Client: How does a binder cover a greasy helical patch while accommodating the charged and hydroxyl-bearing side chains around it? That is the problem on my target, a Tyr recombinase domain-containing protein from the Terrabacteria group.

The target sequence is: MPTEEELKRYYEVVWKAKNFQDMMIVKTLMYTGVRVSELISIKLVDIDFHYCQIRINKGKGSKDRIVPFPQTFKELLAMHADSMKKKQAAYLFESSWKK

My starting design, an 80-residue minibinder, is: SKRRELRRLLRKLRRLVKRMEEKGVDPHGRILPIVDNIARNFREEFEDEDDDEESDYLIEALIRIVKILLSFLQELIRAQ

In silico complex, binder last:
Amino acid sequence: MPTEEELKRYYEVVWKAKNFQDMMIVKTLMYTGVRVSELISIKLVDIDFHYCQIRINKGKGSKDRIVPFPQTFKELLAMHADSMKKKQAAYLFESSWKK
Amino acid sequence: SKRRELRRLLRKLRRLVKRMEEKGVDPHGRILPIVDNIARNFREEFEDEDDDEESDYLIEALIRIVKILLSFLQELIRAQ
């Protein structure tokens, strides 16, 4: 179990990162445990902030599933999702992969 | 090749995470499961070396994410 001081160092390093989207990528992987191929395909419309869950759609021989995320991640994830929505993006991390 | 580059980066990442564990620098004990998840993702979805446009795109995304994790962990170690 990390100590409270280790957690503070972790947050300071993450907060000083110059790329907010990179931080969100890491945090989403940490809190949901999804595969990277699933992460890059998360659509904004598939995130349910009321129930704190994400629908993971996989078209190639896999069935959709629902993964939860913790309530403590809700506000930060919603802030990022709103930013992407204002850019008229369809995907949670669209600018990182599609171009 | 991109697949060869990803394998190299994953090995580097695993070594770095192991060094972090030895030093007691482990953010919530969550980084090693992410590394294992990425490695499994690569084996299950890209083990076949047949190239197509979708495979190359996803492999590039994996490479980027591994590089992000490496940079993040290296900064975490330096912040000691």

Consultant: The binder's second and third helices lie across the target's I25, V26, M30, V36 and I40, with its R35, W97 and K98 on neighboring loops. Every structure here is modeled, so read each binding effect as a prediction, not a measurement. Each mutant is built on, and compared with, the best design so far, the incumbent.

Client: The binder's E45 hydrogen-bonds to the target's S37. Is E to D at position 45 worth synthesizing for tighter binding?

Consultant: Probably not; predicted binding looks unchanged. The shorter side chain keeps both the carboxylate and that hydrogen bond.

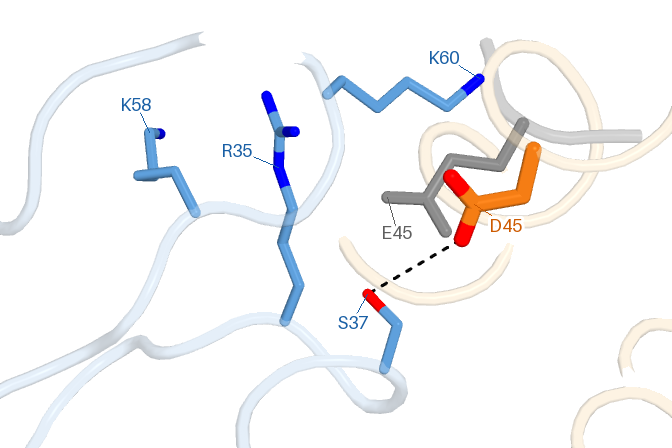
E to D at position 45 near the target's R35, S37, K58 and K60, with the old side chain gray, the new one orange and target residues blue. These views use one predicted model apiece and draw its polar contacts as dashes; the text goes by what most predictions agree on, which may be fewer bonds.

Client: In helix 3, Y57 lies against the target's I40, W97 and K98. Good or bad for binding: Y to E at position 57?

Consultant: Good, by prediction, and it becomes the incumbent. Of those partners glutamate keeps only K98, whose positive charge plausibly suits it. Elsewhere the binder's I38 gains contact with the target's M30, while its E44 loses a salt bridge and its R64 a hydrogen bond.

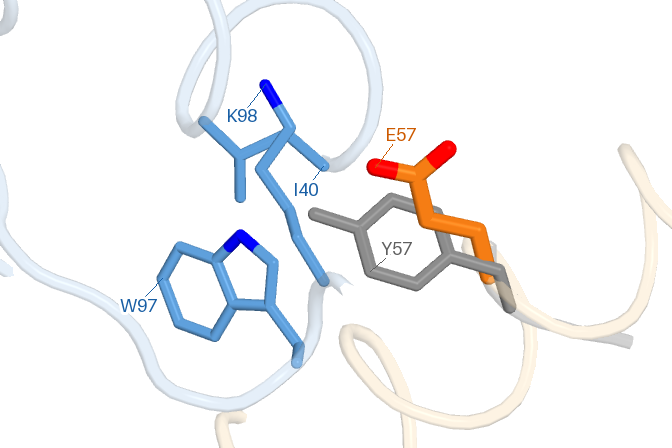
Y to E at position 57, with the target's I40, W97 and K98.

Client: P33, in helix 2, has no stable target contact. Does P to R at position 33 enhance binding?

Consultant: No, predicted binding is diminished. Arginine finds no partner either, and the binder shifts. Despite a new salt bridge elsewhere, its I38 and F42 leave the target's L29, M30 and V36. Proline may help set the helix's position.

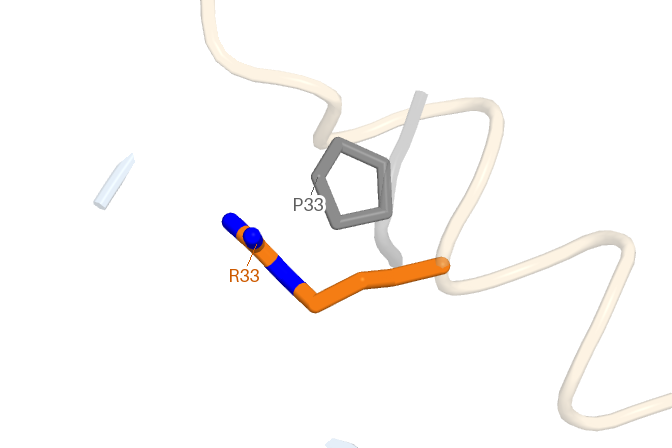
P to R at position 33, with the old binder laid onto the new pose and no target residue close enough to draw.

Client: I77, in helix 3, also lacks a lasting contact. Can I to L at position 77 be regarded as beneficial?

Consultant: No, it is predicted to be inconsequential. Leucine is similarly nonpolar and likewise stays off the target.

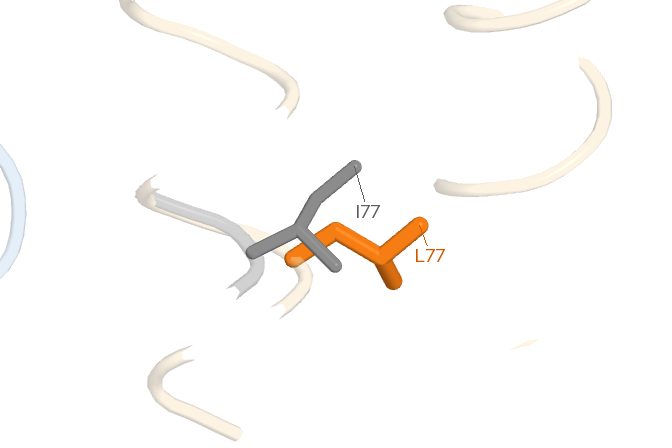
I to L at position 77, with no target residue close enough to draw.

Client: The binder's A61 nestles against the target's I40 and W97. Is A to I at position 61 worth making?

Consultant: No, it is predicted to bind worse. Isoleucine keeps W97 but loses I40, and the pose moves, sliding the binder's I65 off the target's V36 and onto V26. The space seems too tight for a branched side chain.

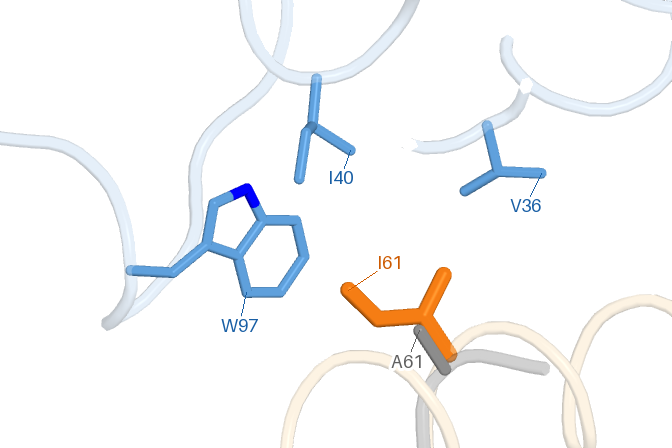
A to I at position 61, with the target's V36, I40 and W97 and the old binder laid onto the new pose.

Client: In the incumbent, E45 touches the target's R35 and V36, and hydrogen-bonds to the backbone of V36 and S37 and to the S37 side chain. Good or bad: E to G at position 45?

Consultant: Bad, in the model. Glycine holds none of these, the binder shifts, and its I38 and F42 lose their nonpolar partners. The carboxylate probably anchors helix 2.

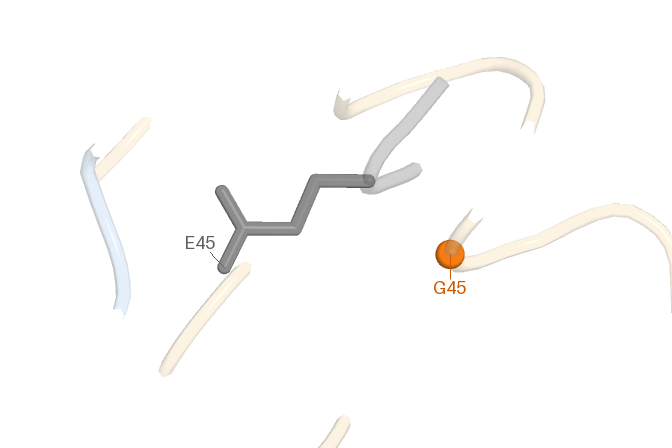
E to G at position 45, with the old binder laid onto the new pose and no target residue close enough to draw.

Client: Given that same network around the target's S37, does E to N at position 45 enhance binding?

Consultant: No, the prediction is diminished binding. Asparagine makes no steady contact, and the binder's I38 and F42 again lose their packing. Since similarly sized aspartate is tolerated in the starting design, charge seems more important than length. A carboxylate is a strong acceptor for backbone NH and hydroxyl groups.

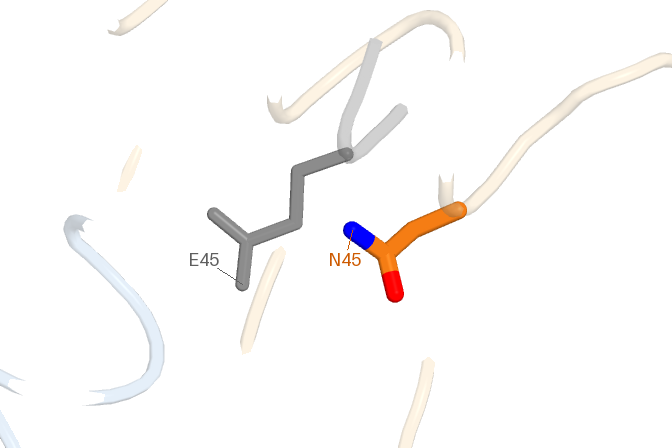
E to N at position 45, with the old binder laid onto the new pose and no target residue close enough to draw.

Client: In helix 3, L58 rests on the target's V36 and S37. Is L to K at position 58 beneficial?

Consultant: No, its computed effect is negligible. Lysine gives up V36 but still meets S37, perhaps with its hydrocarbon stem standing in for leucine.

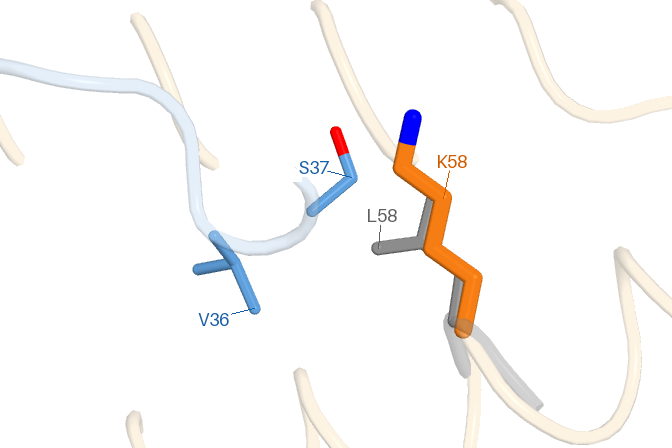
L to K at position 58, with the target's V36 and S37.

Client: I31, in helix 2, touches the target's Y10. Should I synthesize I to W at position 31?

Consultant: No, weaker binding is expected. Tryptophan reaches the target's V26 and M30 instead, but the pose changes and the binder's I38 and F42 lose their hold. The large ring may wedge the helix away.

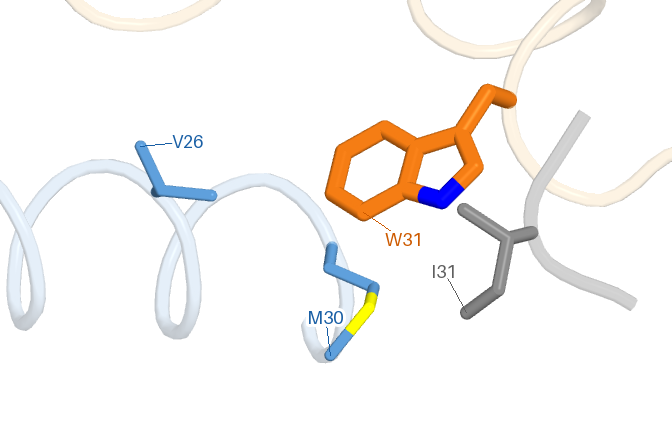
I to W at position 31, with the target's V26 and M30 and the old binder laid onto the new pose.

Client: The binder's loop residue P27 has no steady target contact in the incumbent. Good or bad: P to E at position 27?

Consultant: Good, according to the prediction, so this mutant takes over as incumbent. Glutamate makes no steady contact either, leaving the gain unexplained by the interface.

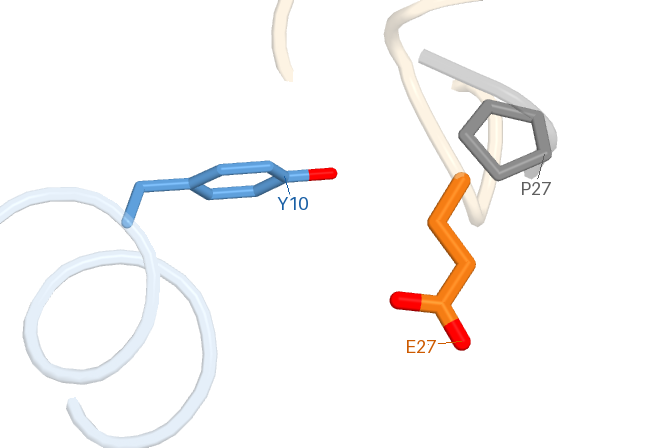
P to E at position 27, with the target's Y10.

Client: Back to L58, which sits on the target's V36 and S37. Is binding enhanced by L to S at position 58?

Consultant: No, it is predicted to fall sharply. Serine only grazes those residues, and the binder's I38 comes off the target's L29 and M30. Unlike lysine, serine may offer too little hydrocarbon to support this edge.

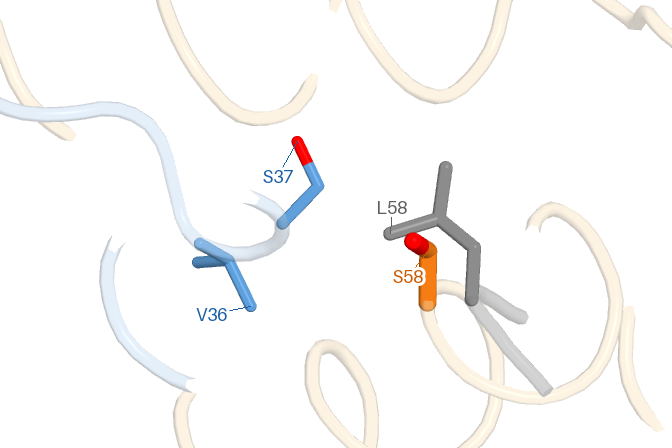
L to S at position 58, with the target's V36 and S37.

Client: In helix 3, R64 leans on the target's W97. Can R to E at position 64 be regarded as beneficial?

Consultant: Yes, it is predicted to be beneficial and becomes the incumbent. Glutamate keeps W97 and adds hydrogen bonds to the target's S95 and S96, while the binder's E57 now forms a salt bridge with the target's K98. This loop appears to welcome acceptors and negative charge.

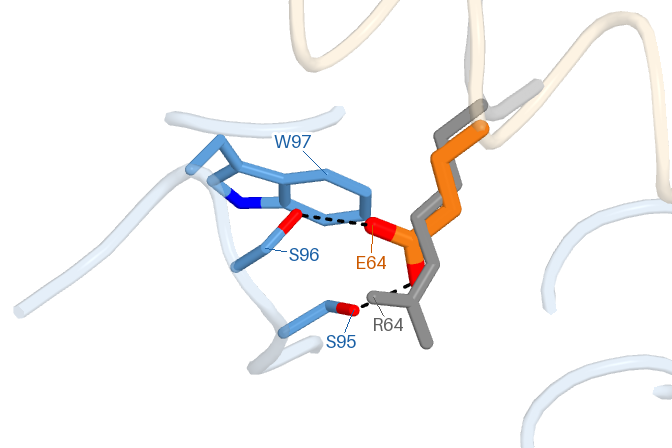
R to E at position 64, with the target's S95, S96 and W97.

Client: In helix 2, I34 contacts the target's M30. Is I to V at position 34 worth synthesizing?

Consultant: No, its predicted binding is far worse. Valine touches both L29 and M30 on the target, but the binder shifts and its I38 and F42 lose their contacts there. Isoleucine's exact shape may set the spacing.

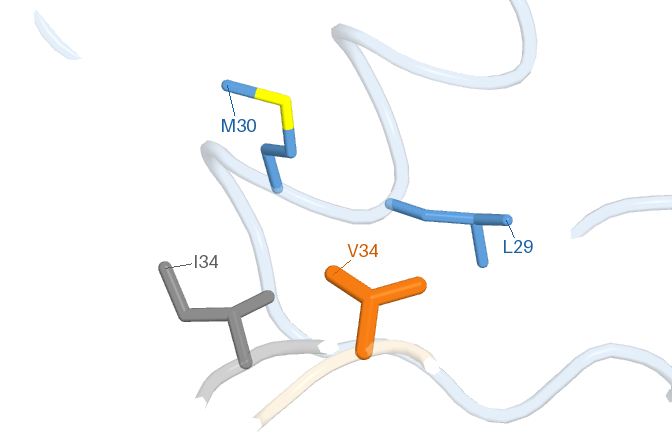
I to V at position 34, with the target's L29 and M30 and the old binder laid onto the new pose.

Client: Good or bad: L to V at position 58, where leucine meets the target's V36 and S37?

Consultant: Neither, as modeled. Like lysine, valine keeps only S37. The V36 contact therefore looks dispensable, provided the side chain has more nonpolar bulk than serine.

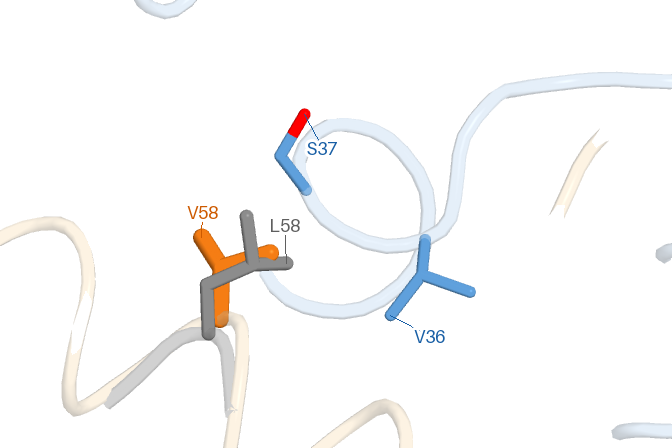
L to V at position 58, with the target's V36 and S37.

Client: A61 still sits against the target's I40 and W97. Does A to T at position 61 enhance binding?

Consultant: No, computed binding is diminished. Threonine keeps both and even hydrogen-bonds to W97, but the binder's E57, L58 and E64 each lose a contact. As with isoleucine, added bulk seems to disturb the neighbors.

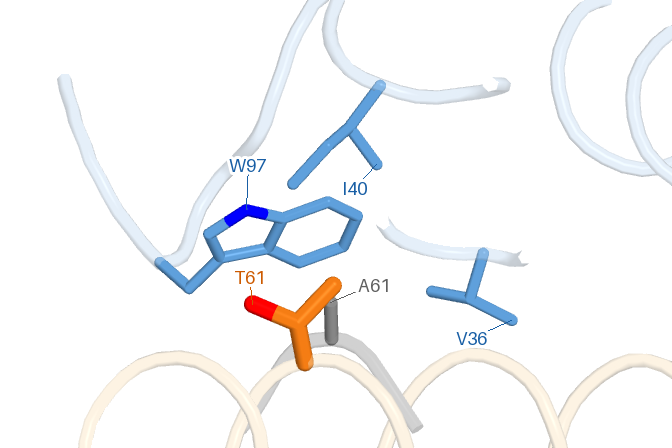
A to T at position 61, with the target's V36, I40 and W97.

Client: E75, in helix 3, has no regular target partner. Is E to R at position 75 beneficial?

Consultant: No, it is predicted to be strongly detrimental. Arginine just brushes the target's W15 and N19, the pose moves, and the binder's I38 and F42 leave the target's L29. Added positive charge may be unwelcome near this lysine-rich target, though the contacts do not establish that.

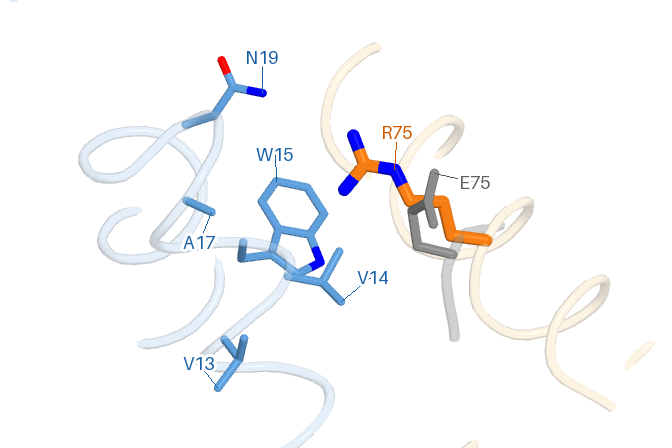
E to R at position 75, with the target's V13, V14, W15, A17 and N19.

Client: The binder's I65 fits among the target's I25, V36 and W97. Is I to V at position 65 worth making?

Consultant: Probably not; binding is expected to stay about the same. Valine keeps all three partners, so this pocket apparently tolerates one carbon fewer.

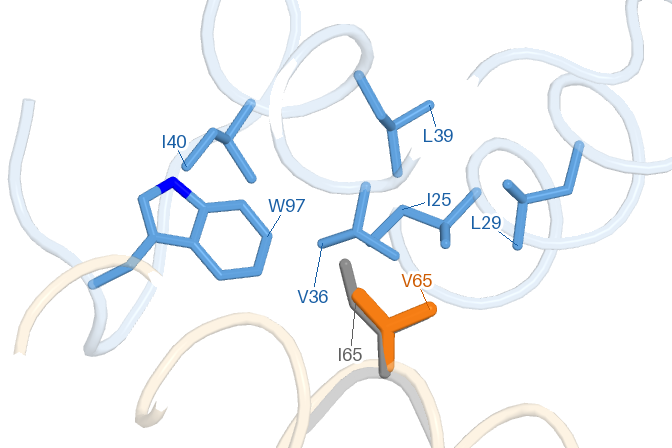
I to V at position 65, with the target's I25, L29, V36, L39, I40 and W97.

Client: In helix 2, F42 covers the target's L29 and V36. Good or bad: F to A at position 42?

Consultant: Neither, by prediction. Alanine loses both contacts, while the binder's R30 and E44 gain salt bridges to the target's E6 and R35. Those may compensate, or the ring may contribute little.

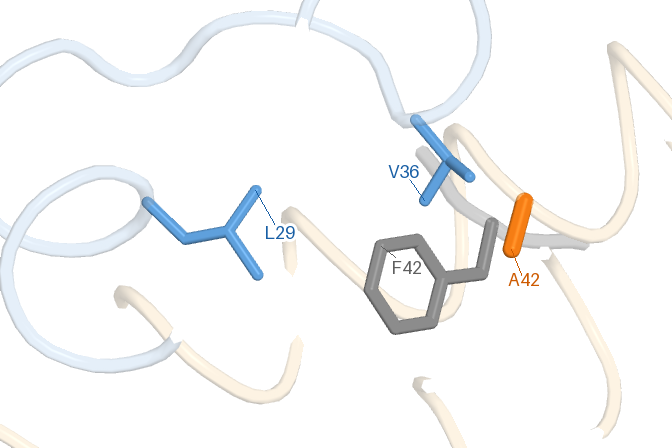
F to A at position 42, with the target's L29 and V36.

Client: I34 still rests on the target's M30. Is binding enhanced by I to M at position 34?

Consultant: No, it is predicted to weaken. Methionine keeps that contact, but the binder's F42 loses the target's L29. Together with valine, this suggests that shape matters here beyond being nonpolar.

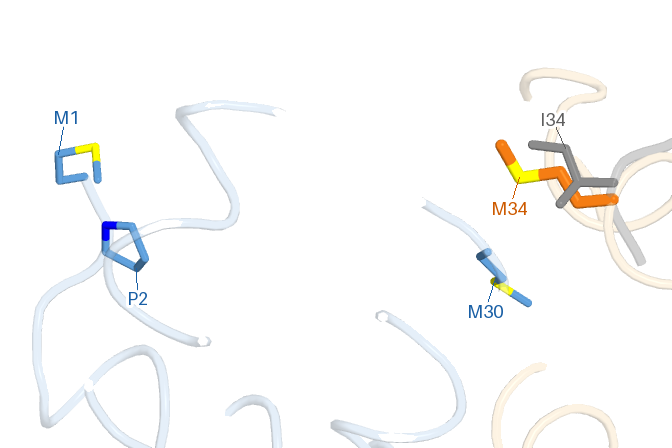
I to M at position 34, with the target's M1, P2 and M30.

Client: Which design comes out best overall?

Consultant: The one carrying Y to E at position 57, P to E at position 27 and R to E at position 64. It is predicted to bind far better than the start, with a confidently modeled interface.

Its sequence is: SKRRELRRLLRKLRRLVKRMEEKGVDEHGRILPIVDNIARNFREEFEDEDDDEESDELIEALIEIVKILLSFLQELIRAQ

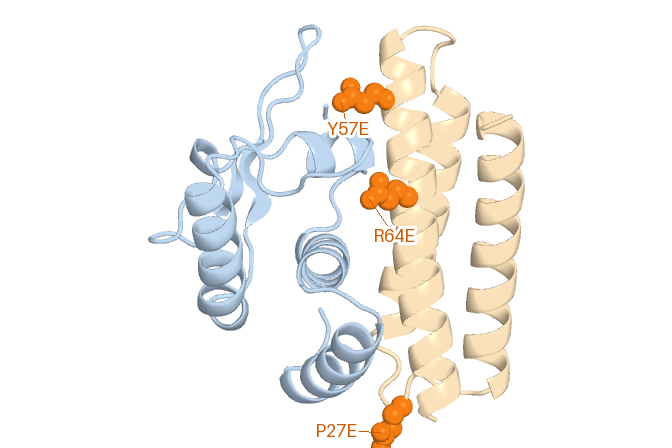
The final complex, with the target pale blue, the binder pale orange and side chains that differ from the start as orange spheres.

Client: So what does this target want from a binder?

Consultant: The predictions favor a closely fitted nonpolar center bordered by carboxylates. In the center, they favor isoleucine at binder position 34 against the target's M30, alanine at 61 against its I40 and W97, isoleucine or valine at 65, and some hydrocarbon bulk at 58. The binder's I38 on the target's L29 and M30 is never mutated, but often comes loose in poorer mutants, whereas the ring at binder position 42 looks optional.

At the border, they favor an acid at binder position 45 for the target's V36 backbone and S37, glutamate at 57 for its K98, and glutamate at 64 for its S95 and S96. Glutamate at binder position 27 is favored too, without an evident partner.

They argue against enlarging binder positions 31 or 61, valine or methionine at 34, serine at 58, removing the charge at 45, and arginine at 33 or 75. A new contact appears to be worth little if it unseats the packing around it.